The target is the glutamine amidotransferase type-1 domain of GMP synthase from Aspergillus fumigatus.

Target sequence: TILTLDFGSQYTHLITRRLREIGVYSEMLPCTQKLADLPFKPKGIILSGGPYSVYEDGAPHADPAVFELGVPVLGICYGLQEIAYRLGKDNVVAGTAREYGHADLNAQRLDNQGHVDKLFAGLEEHVKVWMSHGDKLVKLPEGFHTIATTANSEYAGIAHETKPVYGIQFHPEVTHTPDGAKLLRNFAVDICGANPN

Starting minibinder sequence: MTLEEVEEIKENFKENMRYVMDDTTSSLEDQRDHALMILQYYEYALMREIRRTDDPEVKEALKELKKFVEDNRREIKRIFKALQ

In silico complex, binder last:
């Protein structure tokens, strides 16, 4: 029931594999898939990572209907940058390959009661994540707020103020992000309402 | 970009590959796929750095690093094929 759009990482199937391990059915389709042509109604959409830079000629971009369907959306790495770039080309800047590898993620408190965003429910305040980007967000896209940071990425996790649209700069699908399966479950089950099994 | 920064990228690459390759808790399939994903991402990142770099000494160092990553990709594929 979860649709994963593949932005050219030959290893996007890691996301599907992690979802299967938590009992959630998912379909992986090319990022060029027109949503009007889908033979099913997804409960949520994941925009995968990929090795491209969103601002380059020929970079893959999602069908705008992704953001109009009314279902939750999670952008991972390139997918986060696609969300941000779509809302403002100056939100993403070129960077270098120096932020590859382990980082300590801080899940930010969002309210007077000290709660973290639903995406990070049950995770520790400081968790290990794996990062694979040179490019990065330098501005919050309009309508978003920060939900997680790292030392080198002020916008390592973002969420929209009123819509269930999320972005993370790290990879929950890889072994270097030990709590990644819990994050994917929070998205697929708790946010999207996909039934495990 | 400086020569020191190129060397930092190389050391980060080696450390990330070592971490994945030393991980005994992952399935062989996950370990392979994660290693290959790291290789793809570094290769593309290095292609971009090569294009953006005007200093010929730094550009050549980046090209050598990209070749190092490509050599590693061939070796990683050989290793996991032998383990199947």
């Amino acid at each position: 029931t979860i649709l994963t759009l593949d932005f050219g990482s030959q290893y996007t199937h890691l996301i599907t594999r992690r979802l299967r391990e938590i009992g959630v059915y998912s379909e992986m389709l090319p990022c060029t898939q027109k949503l009007a042509d889908l033979p099913f109604k997804p409960k949520g959409i994941i925009l995968s990572g990929g090795p491209y830079s969103v601002y380059e000629d020929g970079a893959p971009h999602a069908d705008p209907a992704v953001f109009e369907l009314g279902v939750p959306v999670l952008g991972i790495c390139y997918g986060l940058q696609e969300i941000a770039y779509r809302l403002g080309k100056d939100n993403v800047v070129a960077g270098t390959a120096r932020e590859y590898g382990h980082a300590d993620l801080n899940a930010q408190r969002l309210d007077n009661q000290g709660h973290v965003d639903k995406l990070f429910a049950g995770l520790e305040e400081h968790v290990k994540v794996w990062m694979s980007h040179g490019d990065k967000l330098v501005k919050l896209p309009e309508g978003f707020h920060t939900i997680a940071t790292t030392a080198n990425s002020e916008y390592a996790g973002i969420a929209h103020e009123t819509k269930p649209v999320y972005g993370i700069q790290f990879h929950p699908e890889v072994t270097h992000t030990p709590d990644g399966a819990k994050l994917l479950r929070n998205f697929a089950v708790d946010i999207c309402g996909a039934n495990p099994n | 970009m400086t020569l020191e920064e190129v060397e930092e990228i190389k050391e980060n690459f080696k450390e990330n590959m070592r971490y994945v390759m030393d991980d005994t808790t992952s399935s062989l399939e996950d370990q392979r796929d994660h290693a290959l994903m790291i290789l793809q991402y570094y290769e593309y990142a290095l292609m971009r750095e090569i294009r953006r770099t005007d200093d010929p000494e730094v550009k050549e160092a980046l090209k050598e690093l990209k070749k190092f990553v490509e050599d590693n990709r061939r070796e990683i594929k050989r290793i996991f094929k032998a383990l199947q």

All structures and binding outcomes here are computed, not measured.

Does N16E, in helix 1, make this a weaker binder? The original asparagine only grazes target Y100, G101, H102 and W130. The prediction is no weaker, just about equivalent. The glutamate forms a salt bridge with target R98, hydrogen-bonds to S132 and rests against Y100 and W130. The cost of partly burying a charge may cancel these gains. The starting design remains the current lead.

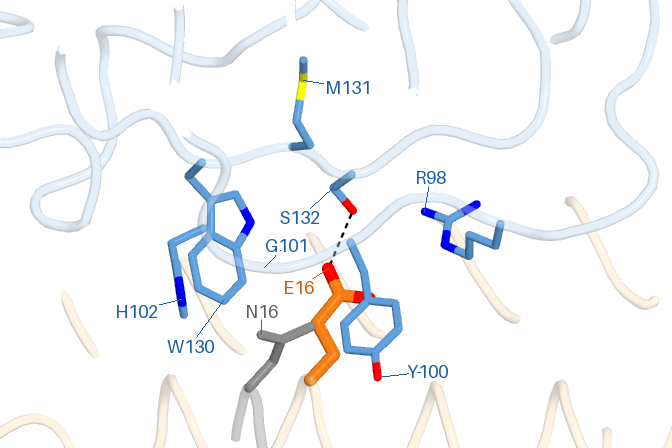
N16E, with the old side chain gray, the new one orange, and target residues including R98, Y100, W130 and S132 blue. In every panel, a dashed line is a polar contact in that particular model; a bond that most other predictions lack is treated as absent in the text.

Is R52T, which removes a helix 2 hydrogen bond to the backbone of target G95, favourable or unfavourable? Neither; it looks neutral in the model and is not kept. Threonine finds no lasting contact, suggesting that the bond contributes little.

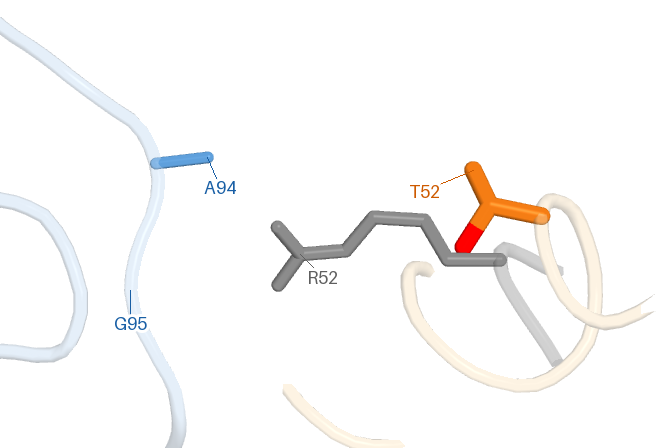
R52T beside target A94 and G95.

Would A45R, replacing a helix 2 alanine that brushes target A97 and Y100, be worth keeping? No, predicted binding declines. The arginine lies against target R98, and the two positive charges probably repel.

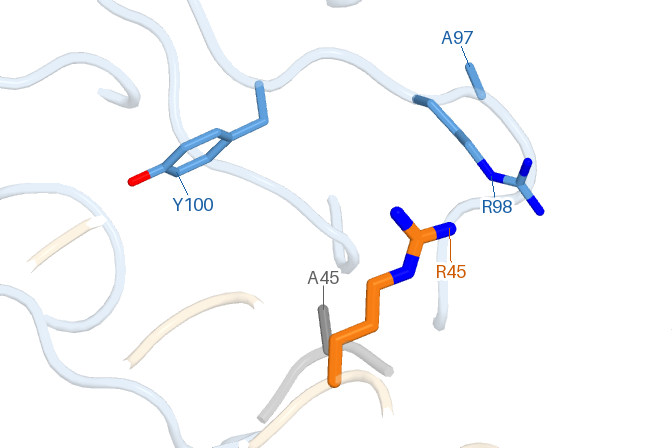
A45R beside target A97, R98 and Y100.

Do Q40E and K77E together weaken the interaction? Binder Q40, in helix 2, touches target P51 and hydrogen-bonds to the G8 backbone, while binder K77, in helix 3, has no stable contact. No, the modelled interaction tightens, and this mutant becomes the current lead. E40 nestles against target S9, Q10 and P51 and bonds to the Q10 backbone, while binder E77 still has no target partner. Carboxylates suit backbone amides, which points to position 40, but neither swap is tested alone.

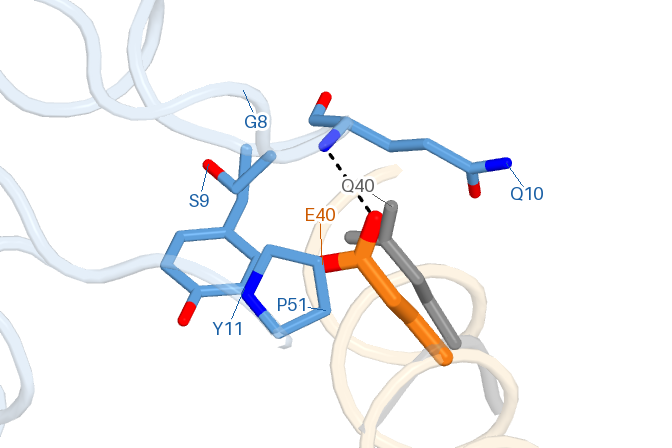
Q40E among target G8, S9, Q10, Y11 and P51.

Is Y41L with R48N a downgrade from the current lead? On helix 2, Y41 touches target Y100 and H133 and bonds to the H133 backbone, and binder R48 bonds to the backbone of target P51. Yes, a large predicted downgrade. L41 meets target Y11 and Y100 without a hydrogen bond, and N48 bonds to target E56 instead. Losing both backbone bonds may be responsible, though the swaps cannot be separated.

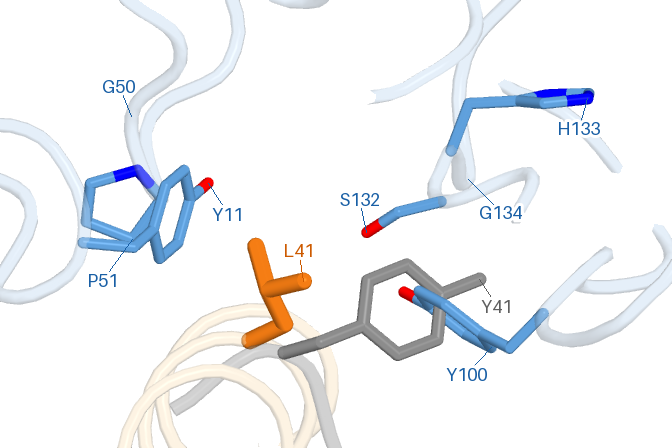
Y41L among target Y11, P51, Y100 and H133.

How does V20Q, at a helix 1 valine that skims target W130 and H176, affect complex formation? It is predicted to be disfavoured. Glutamine hydrogen-bonds to target H176, but binder loop residues D23 and S26 lose their bonds to target H176 and T175. The new bond may displace a better arrangement.

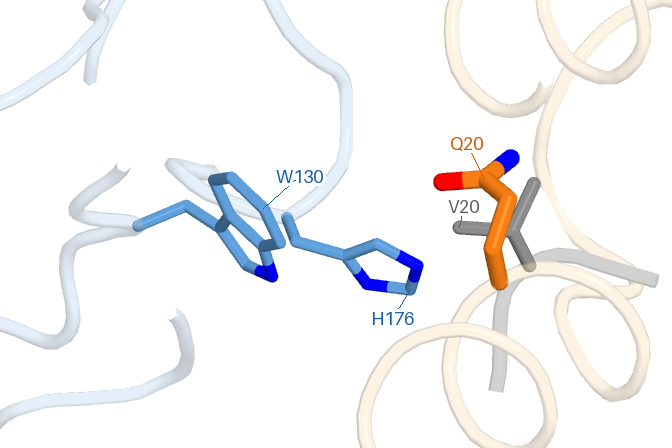
V20Q beside target W130 and H176.

Might L36G, removing a helix 2 leucine with no consistent target contact in the current lead, make a weaker binder? No, it is predicted to be stronger, and becomes the current lead. Glycine scarcely reaches target Y11, while neighbouring binder M37 gains contact with target L14. The helix may settle differently, but the contacts offer no firm explanation.

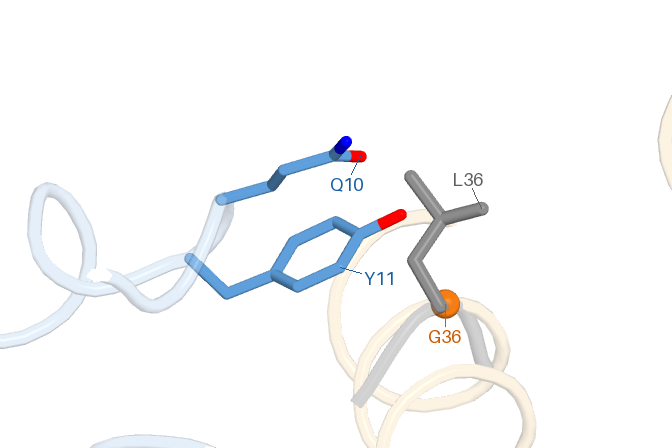
L36G beside target Q10 and Y11.

Is N16F with H34M favourable or unfavourable? Binder N16 now touches target W130 and bonds to the Y100 backbone, and H34, in helix 2, sits against target W130, V174 and H176. The pair is predicted to be strongly unfavourable. F16 contacts target G101 and W130 without the bond, M34 retains only target V174, and binder D23 lets go of target H176. Disrupted polar contacts are a plausible cause, with either swap potentially to blame.

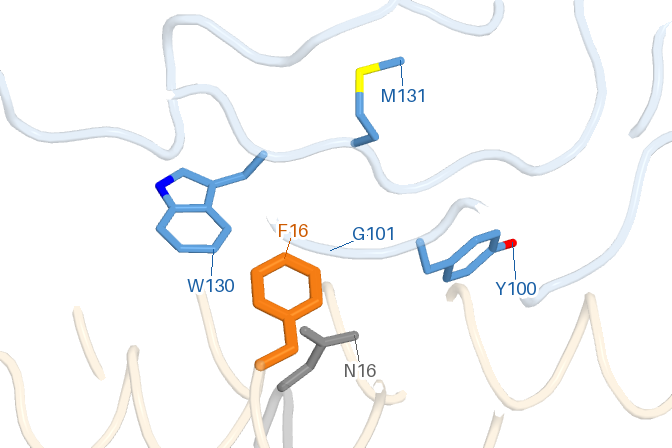
N16F among target Y100, G101 and W130.

Would G36F be worth adopting where the glycine only brushes target Y11? No, computed binding declines sharply. The ring lies against Y11, while binder E40 loses its own contact with that tyrosine and binder M37 loses target L14. The added bulk may unsettle its neighbours in this particular design.

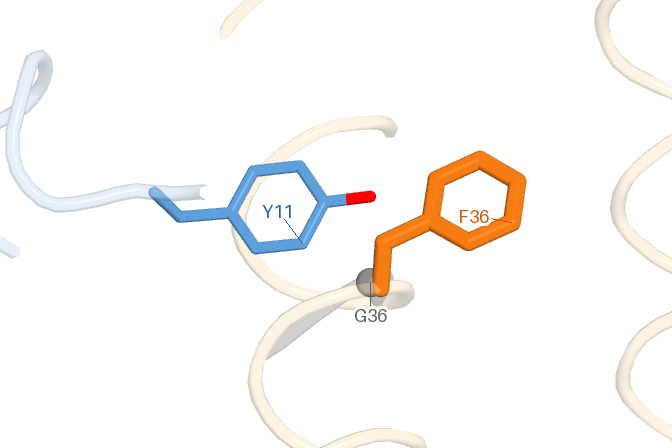
G36F beside target Y11.

Does R52T weaken the interaction in the current lead, where the arginine still bonds to the backbone of target G95? No, the modelled interaction is essentially unaffected, and the lead stands. Threonine again holds nothing on the target, so this bond appears dispensable.

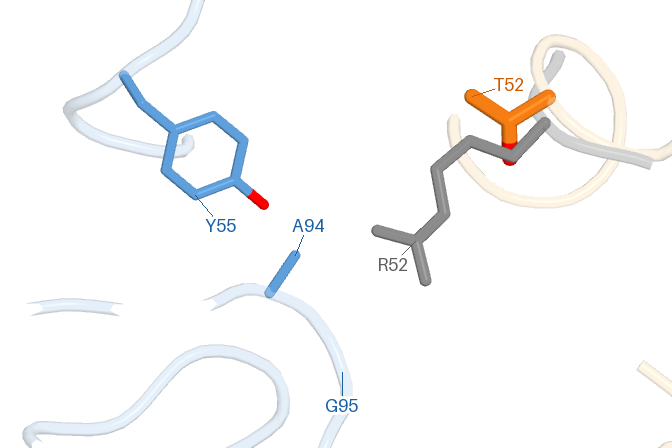
R52T near target Y55, A94 and G95.

Should M37W count as a downgrade, given that this helix 2 methionine lies among target Y11, L14, H171 and V174? Yes, the predicted downgrade is large. Tryptophan keeps target Y11 and H171 but trades L14 and V174 for W130 and S132. A flexible chain probably fits this pocket better than a broad, rigid ring.

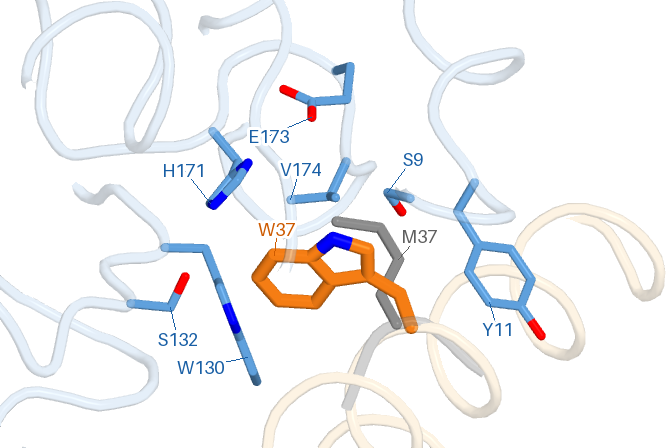
M37W among target Y11, W130, S132, H171 and V174.

What does Y19S, replacing a helix 1 tyrosine that rests on target H102, do to complex formation? It is predicted to be disfavoured. Serine hydrogen-bonds to target H102 and H176, but the ring's packing goes, as does the bond from binder D23 to target H176. The new bonds apparently fail to cover those losses.

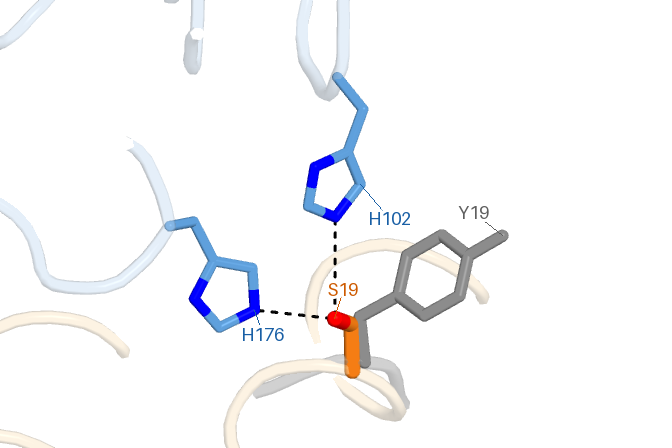
Y19S beside target H102 and H176.

Does D33I make a weaker binder? This helix 2 aspartate forms a salt bridge with target R17, hydrogen-bonds to H13 and touches Y11 and L14. Yes, the binder is predicted to be much weaker. Isoleucine preserves the packing but neither polar interaction, and binder D30 also loses its bridge to target R17. This patch seems to need charge pairing as well as shape.

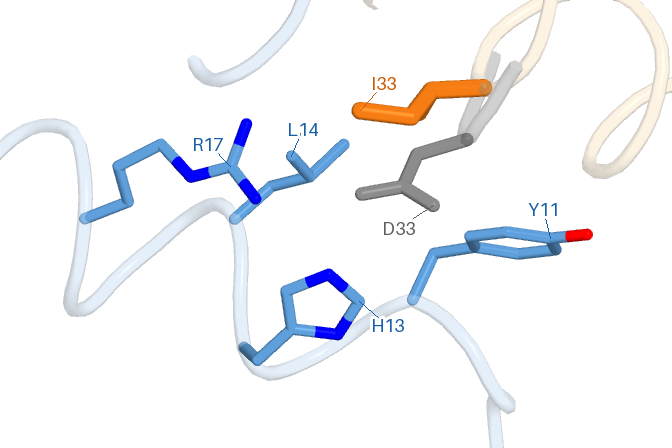
D33I among target Y11, H13, L14 and R17.

Is I38M with Y41L favourable or unfavourable? Both helix 2 residues touch target Y100, with the isoleucine also meeting W130 and the tyrosine bonding to the H133 backbone. Unfavourable, by the prediction. M38 keeps only target W130, and L41 touches only target P51. Both mutants carrying Y41L fare poorly, hinting that the tyrosine matters, although neither isolates it.

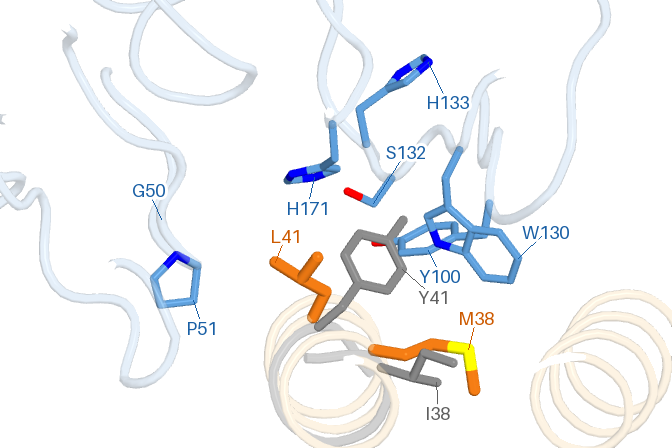
Y41L and I38M among target P51, Y100, W130 and H133.

Would N16V be worth keeping in place of the asparagine that touches target W130 and bonds to the Y100 backbone? Yes, predicted binding improves slightly, making this the current lead. Valine gives up the bond and sits against both aromatic residues, whose rings plausibly suit a compact nonpolar neighbour.

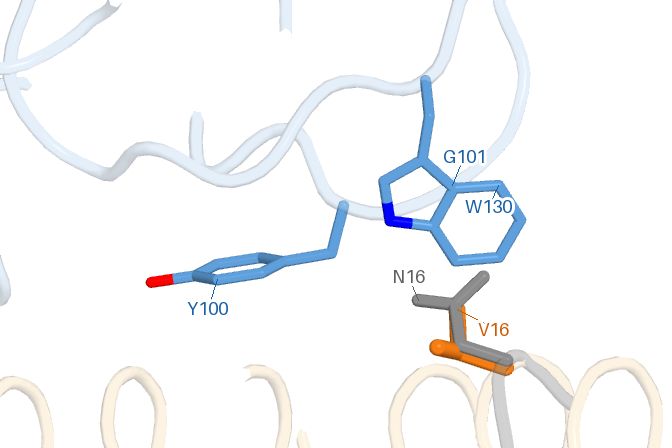
N16V among target Y100, G101 and W130.

Do N12F and E40F together weaken the interaction? N12, in helix 1, hardly reaches target Y100, while binder E40 touches target S9, Y11 and P51 and bonds to S9 and the Q10 backbone. Yes, the modelled interaction weakens. F12 leans on target Y100, and F40 covers target S9, Q10, Y11 and P51 with no hydrogen bonds. Their loss is a likely cause, though N12F may contribute.

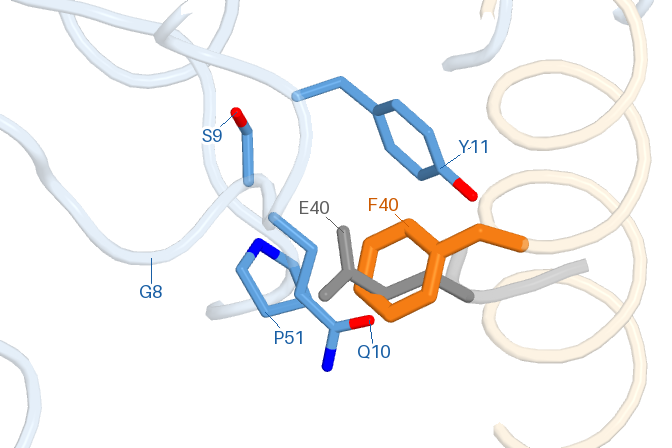
E40F among target S9, Q10, Y11 and P51.

Is M1D with M37H a downgrade? M1, at the binder's tip, grazes target R98, and M37 is lodged against target Y11, H171 and V174. Yes, a severe predicted downgrade. The mutant cannot be placed reliably on the target, so its contacts are unknown. A polar ring may suit the methionine's pocket poorly, but an effect of M1D cannot be excluded.

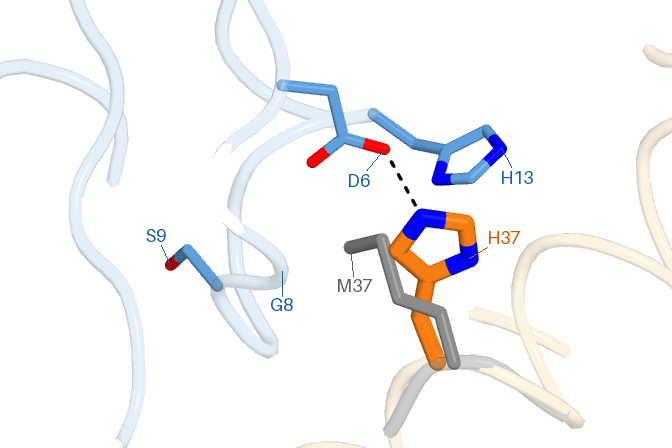
M37H, with the old binder laid onto the new pose, near target D6, G8, S9 and H13.

How does G36F affect complex formation now that the current lead carries V16, with the glycine still just brushing target Y11? It is predicted to leave it about unchanged, and the lead stands. The ring again rests on Y11, this time costing no other contacts. Its earlier penalty therefore seems to depend on the surrounding design.

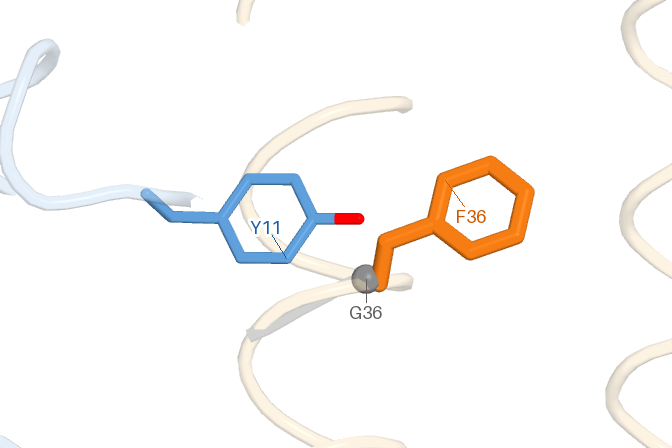
G36F next to target Y11.

Might R48K make a weaker binder? The arginine hydrogen-bonds to target S53 and the P51 backbone and touches E56. It is predicted to be no weaker, just equivalent, so arginine stays. Lysine bonds to target S53 and Y55, still touches E56 and forms a salt bridge with D135, apparently an even exchange.

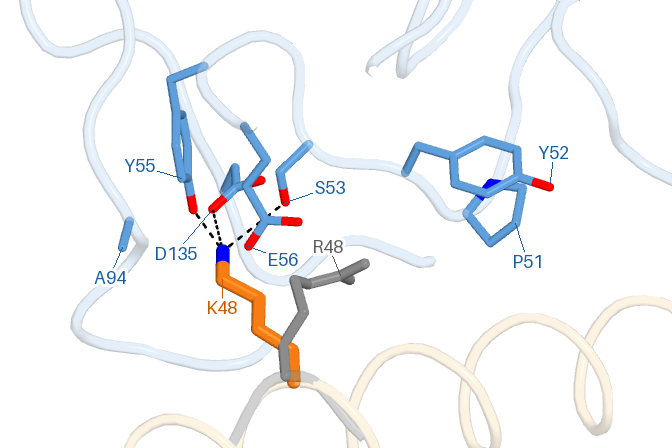
R48K among target P51, S53, Y55, E56 and D135.

The best design carries N16V, L36G, Q40E and K77E. It is predicted to bind far better than the start, with a confidently modelled interface.

Final sequence: MTLEEVEEIKENFKEVMRYVMDDTTSSLEDQRDHAGMILEYYEYALMREIRRTDDPEVKEALKELKKFVEDNRREIERIFKALQ

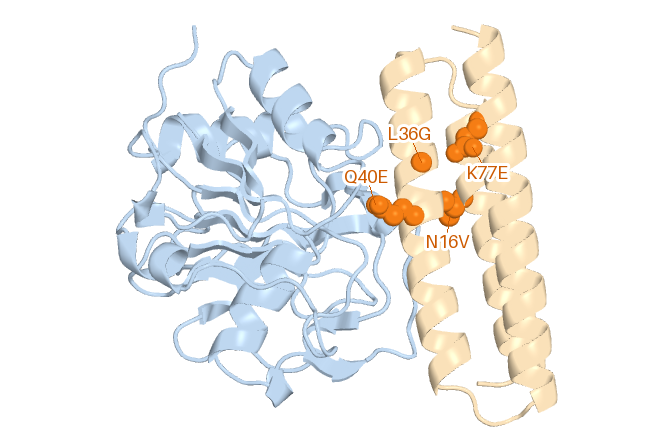
The whole final complex, with the target pale blue, the binder pale orange and the side chains that differ from the start as orange spheres.

The predictions favour an interface carried by binder helix 2. They call for aspartate at 33 to meet target H13 and R17, and flexible, nonpolar methionine at 37 among target Y11, H171 and V174. On the less certain evidence of paired swaps, they also favour glutamate at 40 bonding to target S9 and Q10, histidine at 34 by target W130 and H176, and tyrosine at 41, which finally bonds to the backbone of target G50. Glycine beats leucine at 36, where phenylalanine is neutral at best. Position 48 accepts arginine or lysine, and 52 tolerates threonine.

On helix 1, the predictions slightly prefer valine at 16 against target Y100 and W130, and favour keeping Y19 and V20, along with the loop bonds from binder D23 and S26 to target H176 and T175. They argue against a positive charge at 45 beside target R98, a bulky ring at 37, and giving up the polar contacts at 33 or 40 for packing alone.